Nanobody design review: reductive dehalogenase subunit A

The target, bacterial reductive dehalogenase subunit A (possibly a single domain of it): MTVTRFQDFPLADRDREWDGDSAEQRVRKWAGAEDEPNAAYRDAHVWYDGEKPENFTSYKLLFADVIGGELKAVPRAVMAAGNVMQGGRGGVDLPPGDIDRVKNHLARYYQKMGETAPWDR

The starting nanobody, numbered sequentially along its chain: DVQLVESGGGLVQAGGSLRVSCAASGRTGTGFWLGWFRQAPGKEREFVAAIHTNFGLEYYADSVKGRFTISRDSAKNTVYLQMNSLKPEDTAVYYCAATYDGWTDRIRKTKRYEYWGQGTQVTVSS

Modelled complex:
Amino acid sequence: MTVTRFQDFPLADRDREWDGDSAEQRVRKWAGAEDEPNAAYRDAHVWYDGEKPENFTSYKLLFADVIGGELKAVPRAVMAAGNVMQGGRGGVDLPPGDIDRVKNHLARYYQKMGETAPWDR
Amino acid sequence: DVQLVESGGGLVQAGGSLRVSCAASGRTGTGFWLGWFRQAPGKEREFVAAIHTNFGLEYYADSVKGRFTISRDSAKNTVYLQMNSLKPEDTAVYYCAATYDGWTDRIRKTKRYEYWGQGTQVTVSS
Repeated sequence: MTVTRFQDFPLADRDREWDGDSAEQRVRKWAGAEDEPNAAYRDAHVWYDGEKPENFTSYKLLFADVIGGELKAVPRAVMAAGNVMQGGRGGVDLPPGDIDRVKNHLARYYQKMGETAPWDR
Repeated sequence: DVQLVESGGGLVQAGGSLRVSCAASGRTGTGFWLGWFRQAPGKEREFVAAIHTNFGLEYYADSVKGRFTISRDSAKNTVYLQMNSLKPEDTAVYYCAATYDGWTDRIRKTKRYEYWGQGTQVTVSS
């Protein structure tokens, strides 16, 4: 499986700014994954390459951050990922069978935020 | 504003490999697309590959898929294009480009990119 299971993480504040590079570093440290990826690190991403799970570059669509010692889904990150996914026609380098699953995973966080994902509007 | 500097171009024999780099500096933002374009003499500039700096999503032109790999080193804010199995038709000036446009179907279009490097020459001899 290459799309991560929806873990229903708590949401961060709606207006919290999110920086992917800083968030990735905090998630890596929080997960105890500084030397290599693990399940906790994986769960903060929507997608990963199950053929090469030992590579950090195998993990895509980080949507979370560590806030107050907790891993939280960040609304700004979820919406930014949704914007990147909504155009899809150019053949993003993800397995075609995973595209709808990625969108469905993100859409569940949209729903949790009281929003509708761009492709469901 | 973002400044983009390409490096690593050169001469290589057909079948060989070469890695070009794009160092991004200046405005530090959240996510943006970094793309590679190329222009052969007498041809229009064409899309090669792109990567999203926050989400790691990658796009490739059909002509390079399976041969070229785009990657990013976030610590250095540098994007790489690893070019394997090079062919003479890969000969071109390779340009790095950046855009904050969030629409993935637009990242293949030169007109959507706001920032451009000066280019690095890649020559593949037969």

Every structure and outcome here is a computed prediction, and none is a laboratory measurement.

Mutant 1. If F55D is introduced, the predicted verdict for binding is severe impairment. In the incumbent, initially the starting design, Phe55 of the binder's CDR2 lies against target Trp18, Leu61, Ala80, Ala81 and Val84, and its backbone hydrogen-bonds to that of Leu61. The mutant has no reliable pose, probably because a short, charged side chain is costly to bury in this hydrophobic pocket.

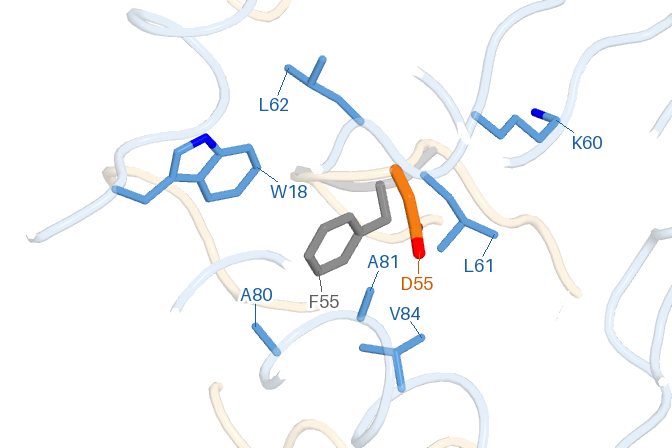
F55D laid onto the incumbent's pose near target Trp18, Leu61 and Val84, with the old side chain gray, the new one orange and target residues blue. Dashes in these pictures mark polar contacts in a single prediction; a bond that most other predictions lack is treated as absent in the text.

Mutant 2. One would expect the F55M mutant to bind far more weakly than the incumbent. Methionine is hydrophobic, yet no dependable pose emerges. A flexible chain may be a poor substitute for a flat, rigid ring between target Trp18 and Leu61.

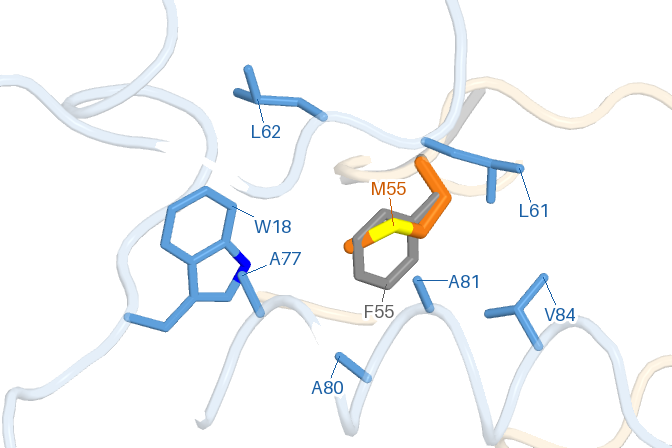
F55M with target Trp18, Leu61, Ala80 and Val84.

Mutant 3. Consider F55W, which is predicted to worsen binding greatly. The binder keeps an aromatic side chain, but its placement becomes uncertain. The larger indole plausibly does not fit the space beside target Ala80 and Ala81.

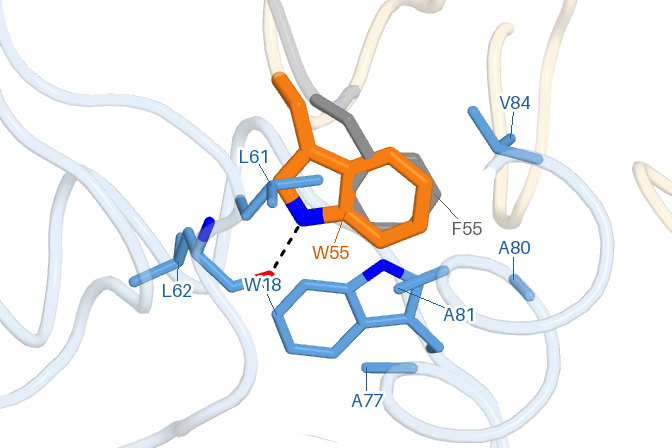
F55W beside target Trp18, Leu61, Ala80 and Ala81.

Mutant 4. With D105T, the computed verdict for binding is impairment. Asp105 in the binder's CDR3 only grazes target Gly87, whereas threonine rests against it. The closer contact does not explain the loss; the aspartate's charge or its influence on the loop may matter.

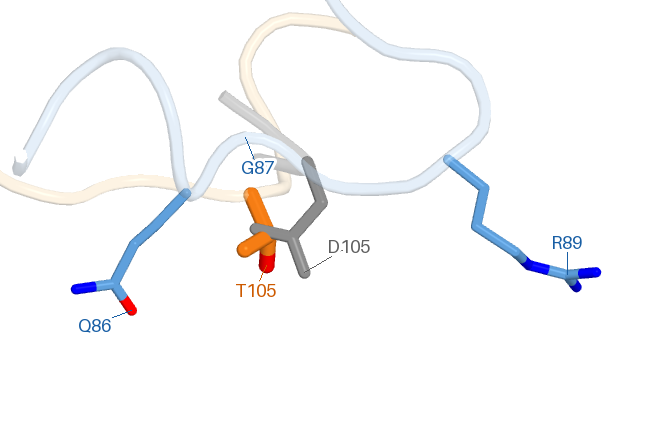
D105T near target Gln86, Gly87 and Arg89.

Mutant 5. The F55Q mutant is expected to bind much more weakly than the incumbent. The ring's contacts with target Trp18, Leu61 and Val84 give way to an unresolved pose. Though uncharged, glutamine brings an amide that likely finds few hydrogen-bond partners in the pocket.

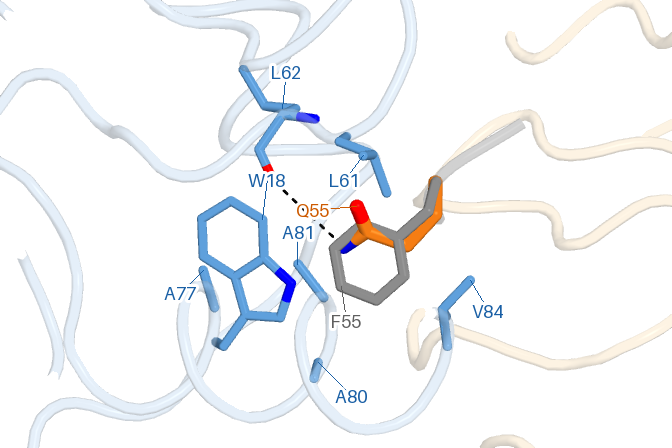
F55Q among target Trp18, Leu61, Ala81 and Val84.

Mutant 6. Consider F55Y, which sharply worsens predicted binding. A single added hydroxyl leaves the binder without a trustworthy pose. The pocket appears to have neither room nor a partner for a polar group at the ring's tip.

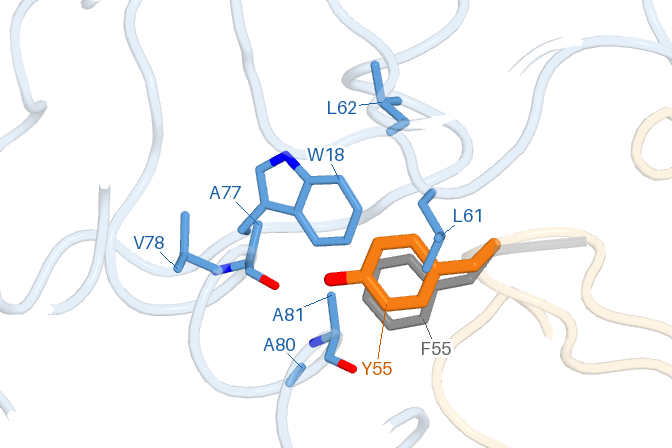
F55Y laid onto the incumbent's pose, with target Leu61, Leu62, Ala77 and Val78.

Mutant 7. If G56R is introduced, the predicted verdict for binding is improvement. Gly56 in CDR2 offers only a backbone hydrogen bond to target Lys60. Arginine keeps it, forms a salt bridge with target Glu24, and hydrogen-bonds to target Tyr41 and the backbone of target Phe56 and Tyr59. Binder Leu57 also gains contact with Lys60. The long side chain reaches a cluster of acceptors, which apparently outweighs the like charge of nearby target Arg28. G56R is carried forward.

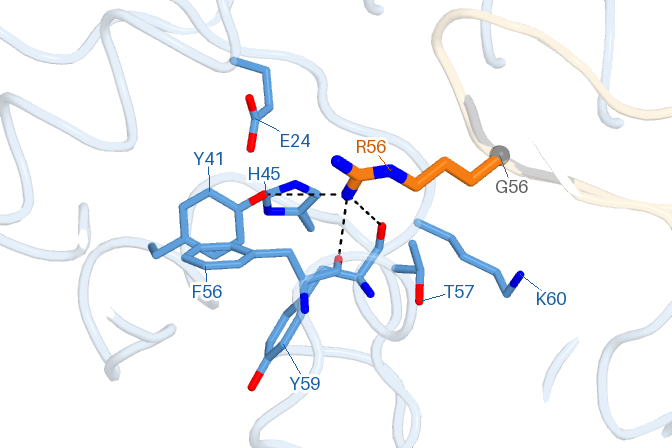
G56R with target Glu24, Tyr41, Phe56, Tyr59 and Lys60.

Mutant 8. One would expect the mutant combining F55W and L57R to bind far more weakly than the incumbent. Leu57 in CDR2 sits against target Lys60, Leu61, Val84, Val92 and Leu94, a largely nonpolar patch, and the mutant yields no credible pose. F55W is already very damaging alone, so the arginine's effect cannot be separated.

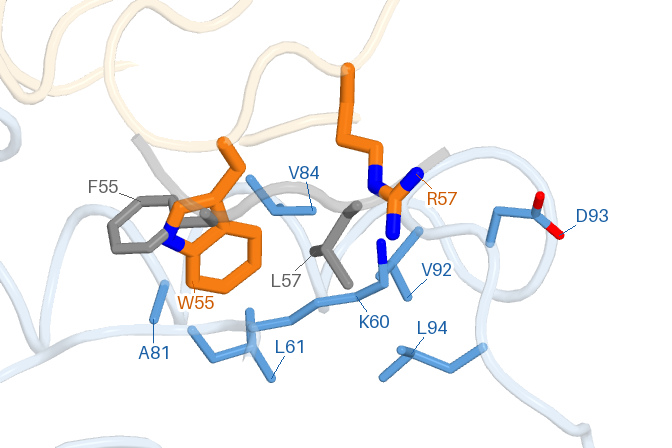
F55W and L57R with target Leu61, Val84, Val92 and Leu94.

Mutant 9. Consider N54W, which is modelled to improve binding. Asn54 in CDR2 touches target Trp18 and Gly20 and hydrogen-bonds to the Gly20 backbone. Tryptophan gives up that bond but spreads across Trp18, Asp19 and Gly20. Its broad face probably gains more by covering this stretch than the amide gains from its bond. N54W joins the incumbent.

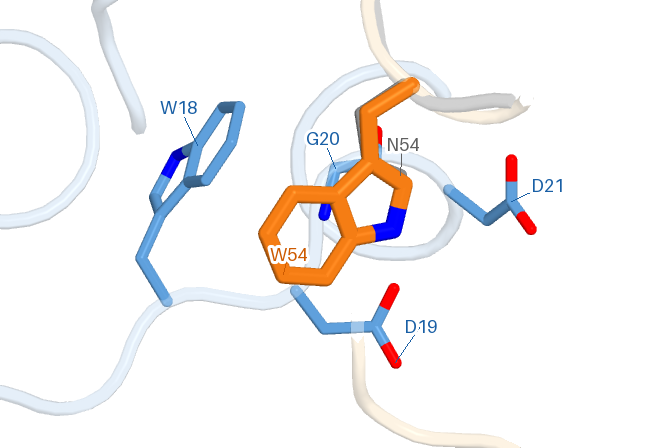
N54W against target Trp18, Asp19 and Gly20.

Mutant 10. If W54Q and D105K are introduced together, the computed verdict for binding is impairment. Gln54 hydrogen-bonds to target Trp18 and the Gly20 backbone and still touches Gly20, but the close packing against Trp18 and Asp19 is gone. Binder Phe55 also loses Trp18. Lys105 merely brushes target Gly87, which the aspartate contacts in this incumbent. Either mutation could be responsible.

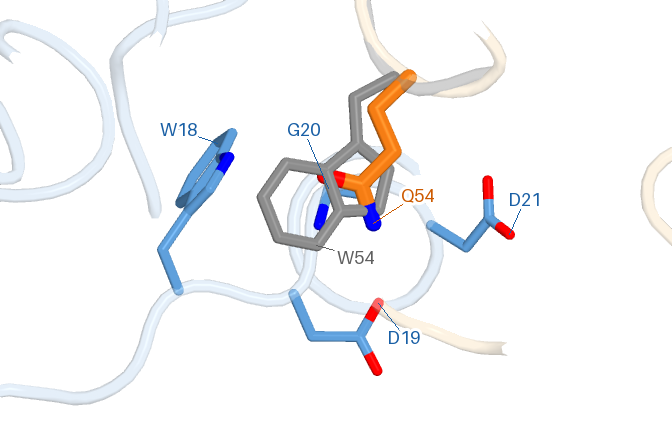
W54Q with target Trp18, Asp19 and Gly20.

Mutant 11. The mutant carrying F55L and G102N is expected to bind more weakly than the incumbent. Leu55 keeps the backbone bond to target Leu61 and contacts Leu61, Ala80 and Val84, but loses Trp18 and Ala81. In CDR3, Asn102 meets target Val84, which glycine hardly reaches, and framework Lys65 gains a salt bridge to target Asp93. An underfilled pocket is a plausible cause, though neither mutation is tested alone.

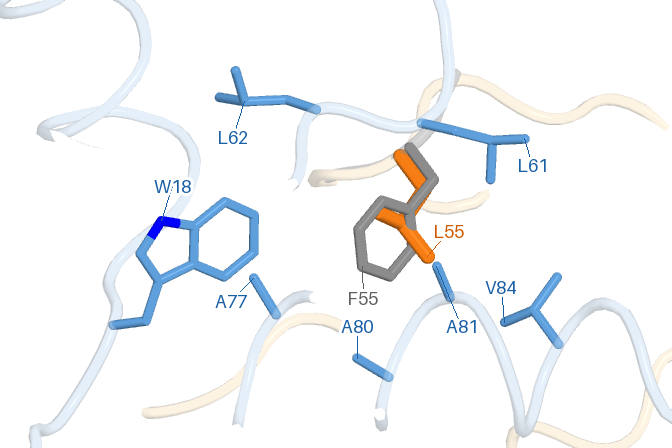
F55L with target Trp18, Leu61, Ala80 and Val84.

Mutant 12. Consider E58T, which leaves predicted binding about the same. Glu58 in CDR2 forms a salt bridge with target Lys60 but lies close to the like charge of target Asp93. Threonine removes both interactions, keeps the backbone pairing with Asp93 and adds a hydrogen bond to it. Binder Thr104 gains a bond to the target's Gln86 backbone, while binder Arg56 loses its backbone bond to Lys60. Gains and losses seem to cancel, and Glu58 stays.

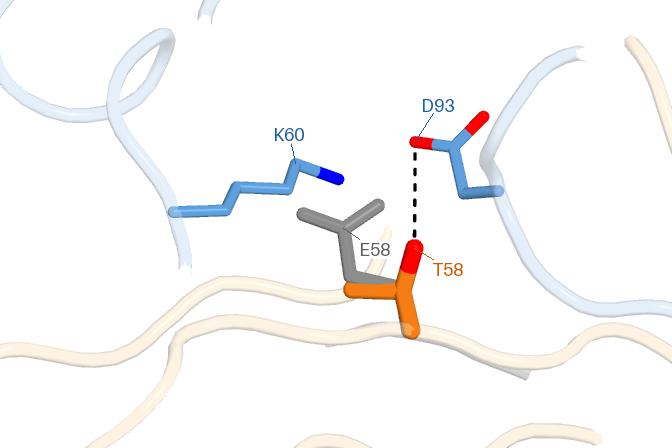
E58T with target Lys60 and Asp93.

Mutant 13. With F55V and W103N, the predicted verdict for binding is severe impairment. Val55 retains the backbone bond and touches target Leu61, Ala81 and Val84, but misses Trp18 and Ala80. Position 103 in CDR3 is marginal on both sides of the change, skimming target Asn83 and Gln86 as tryptophan and Asn83 and Gly87 as asparagine. Binder Arg56 gains contact with target Glu24. The small valine is the likelier culprit, but W103N may contribute.

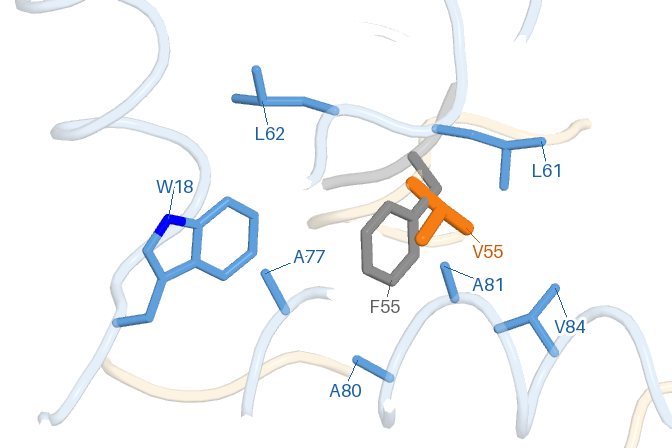
F55V with target Trp18, Leu61, Ala81 and Val84.

Mutant 14. One would expect the mutant with L57K and E58K to bind far more weakly than the incumbent. No convincing pose remains. Lys57 puts a charge where leucine meets target Leu61 and Leu94, and Lys58 replaces the salt-bridge partner of target Lys60 with a like charge. Both are plausible liabilities, and their shares are unknown.

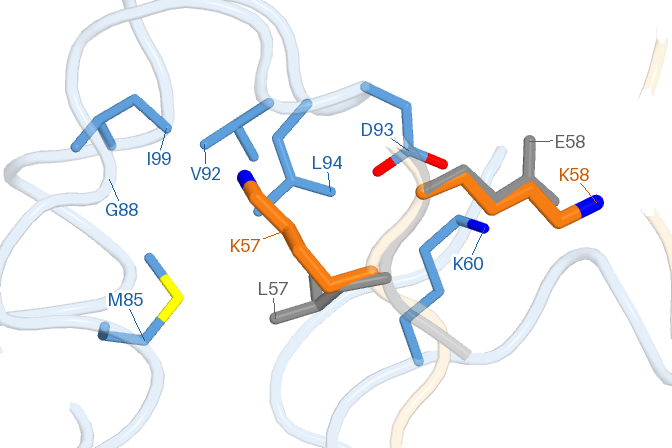
L57K and E58K laid onto the incumbent's pose, near target Lys60, Val92, Asp93 and Leu94.

Mutant 15. Consider W33H together with R106Y, which is predicted to improve binding. His33 in CDR1 touches target Val84 as tryptophan does, and position 106 in CDR3 has no persistent target contact before or after. Elsewhere, binder Leu57 gains contact with target Val92, and binder Lys65 forms a salt bridge with target Asp93. The benefit may be indirect, through how the loops settle, and cannot be credited to either mutation. Both are carried forward.

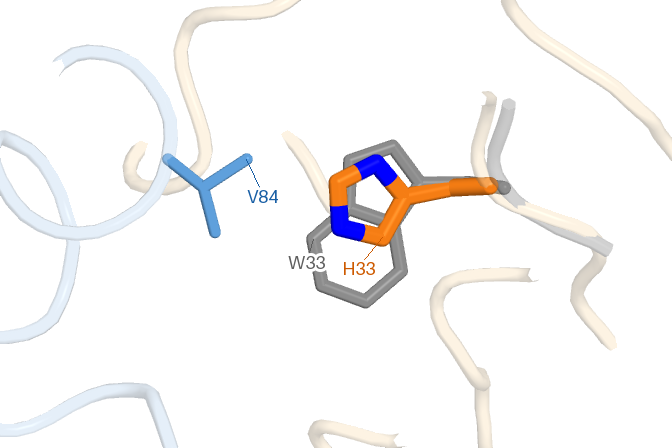
W33H beside target Val84.

Mutant 16. If E58T is introduced into this new incumbent, the computed verdict for binding is essentially no change. Threonine again drops both the attraction to target Lys60 and the repulsion from target Asp93, this time keeping only the backbone pairing with Asp93. That pairing may matter more than the side chain. Glu58 is retained.

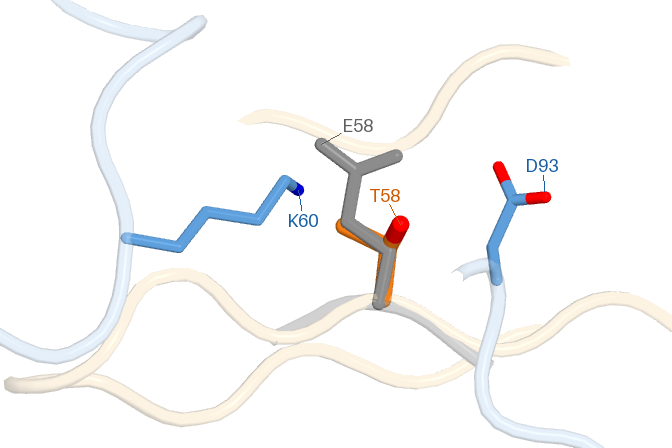
E58T in the updated incumbent, with target Lys60 and Asp93.

Mutant 17. The L57A mutant is expected to bind more weakly than the incumbent. Leucine contacts target Leu61, Val84 and Val92, while alanine reaches only Val92. The surroundings adjust: binder His52 meets Val84, binder Asp105 replaces Thr104 in bonding to the target's Gly88 backbone, and binder Arg108 bonds to the Gly90 backbone. Binder Glu58 also escapes the charge of target Asp93. These shifts apparently do not repay the lost hydrophobic contact.

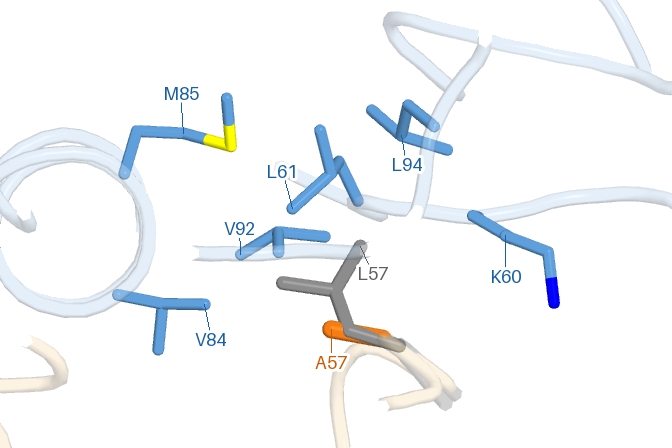
L57A with target Leu61, Val84, Val92 and Leu94.

Mutant 18. Consider L57G, which greatly worsens modelled binding. Glycine scarcely reaches even target Val92. Binder Phe55 loses target Trp18 and binder Arg56 loses its backbone bond to target Lys60, although binder Tyr59 gains a bond to the target's Gly91 backbone and Glu58 again avoids Asp93. The steeper loss than with alanine suggests that Leu57 both covers the patch and steadies CDR2.

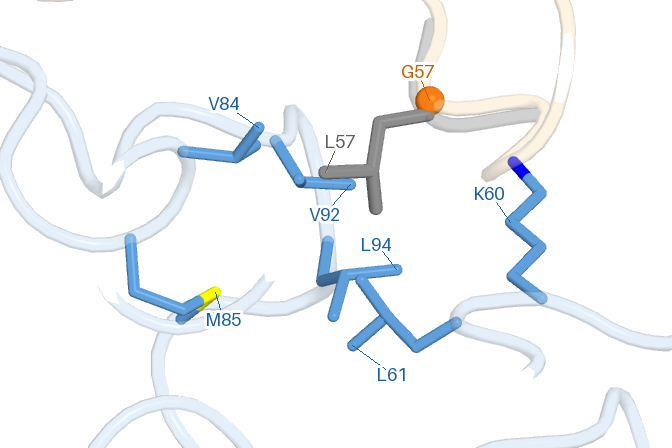
L57G with target Leu61, Val84 and Val92.

The best design overall is mutant 15, carrying W33H, N54W, G56R and R106Y. It is predicted to bind far better than the start, with a confidently modelled interface.

Its sequence: DVQLVESGGGLVQAGGSLRVSCAASGRTGTGFHLGWFRQAPGKEREFVAAIHTWFRLEYYADSVKGRFTISRDSAKNTVYLQMNSLKPEDTAVYYCAATYDGWTDYIRKTKRYEYWGQGTQVTVSS

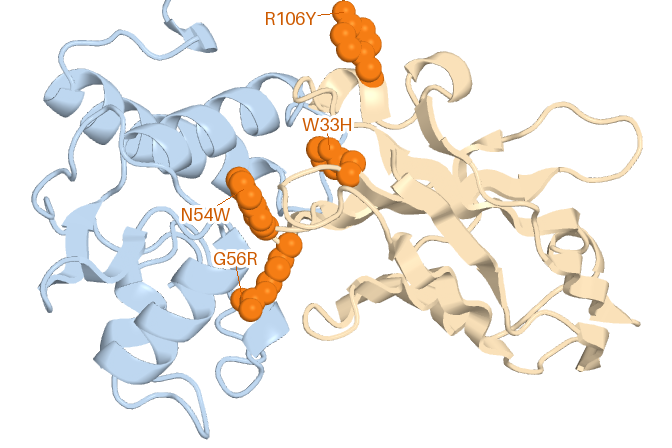
The whole final complex, with the target pale blue, the binder pale orange and side chains that differ from the start as orange spheres.

The predictions favor an interface carried by binder positions 54 to 57 in CDR2. Position 55 needs phenylalanine in the pocket formed by target Trp18, Leu61, Ala80, Ala81 and Val84. Position 57 favors a substantial nonpolar side chain, here leucine, over target Leu61, Val84 and Val92. Position 56 benefits from arginine reaching target Glu24, Tyr41 and nearby backbone, and position 54 from a broad aromatic face over target Trp18 to Gly20.

Around this core, position 58 accepts glutamate or threonine, both pairing through the backbone with target Asp93. Framework Lys65 and Arg72 form salt bridges with target Asp93 and Asp21, and CDR3 follows the target's Gln86 to Gly91 stretch, though the individual value of these contacts is largely untested. His33 and Tyr106 are supported only as a pair.

The predictions argue against polar, larger or aliphatic replacements for Phe55, against shrinking Leu57, and against threonine in place of Asp105. Positive charge at 57 or 58 and lysine at 105 appear only in poorer double mutants and warrant caution. Added contacts alone do not ensure better predicted binding, and the hydrophobic core should be preserved first.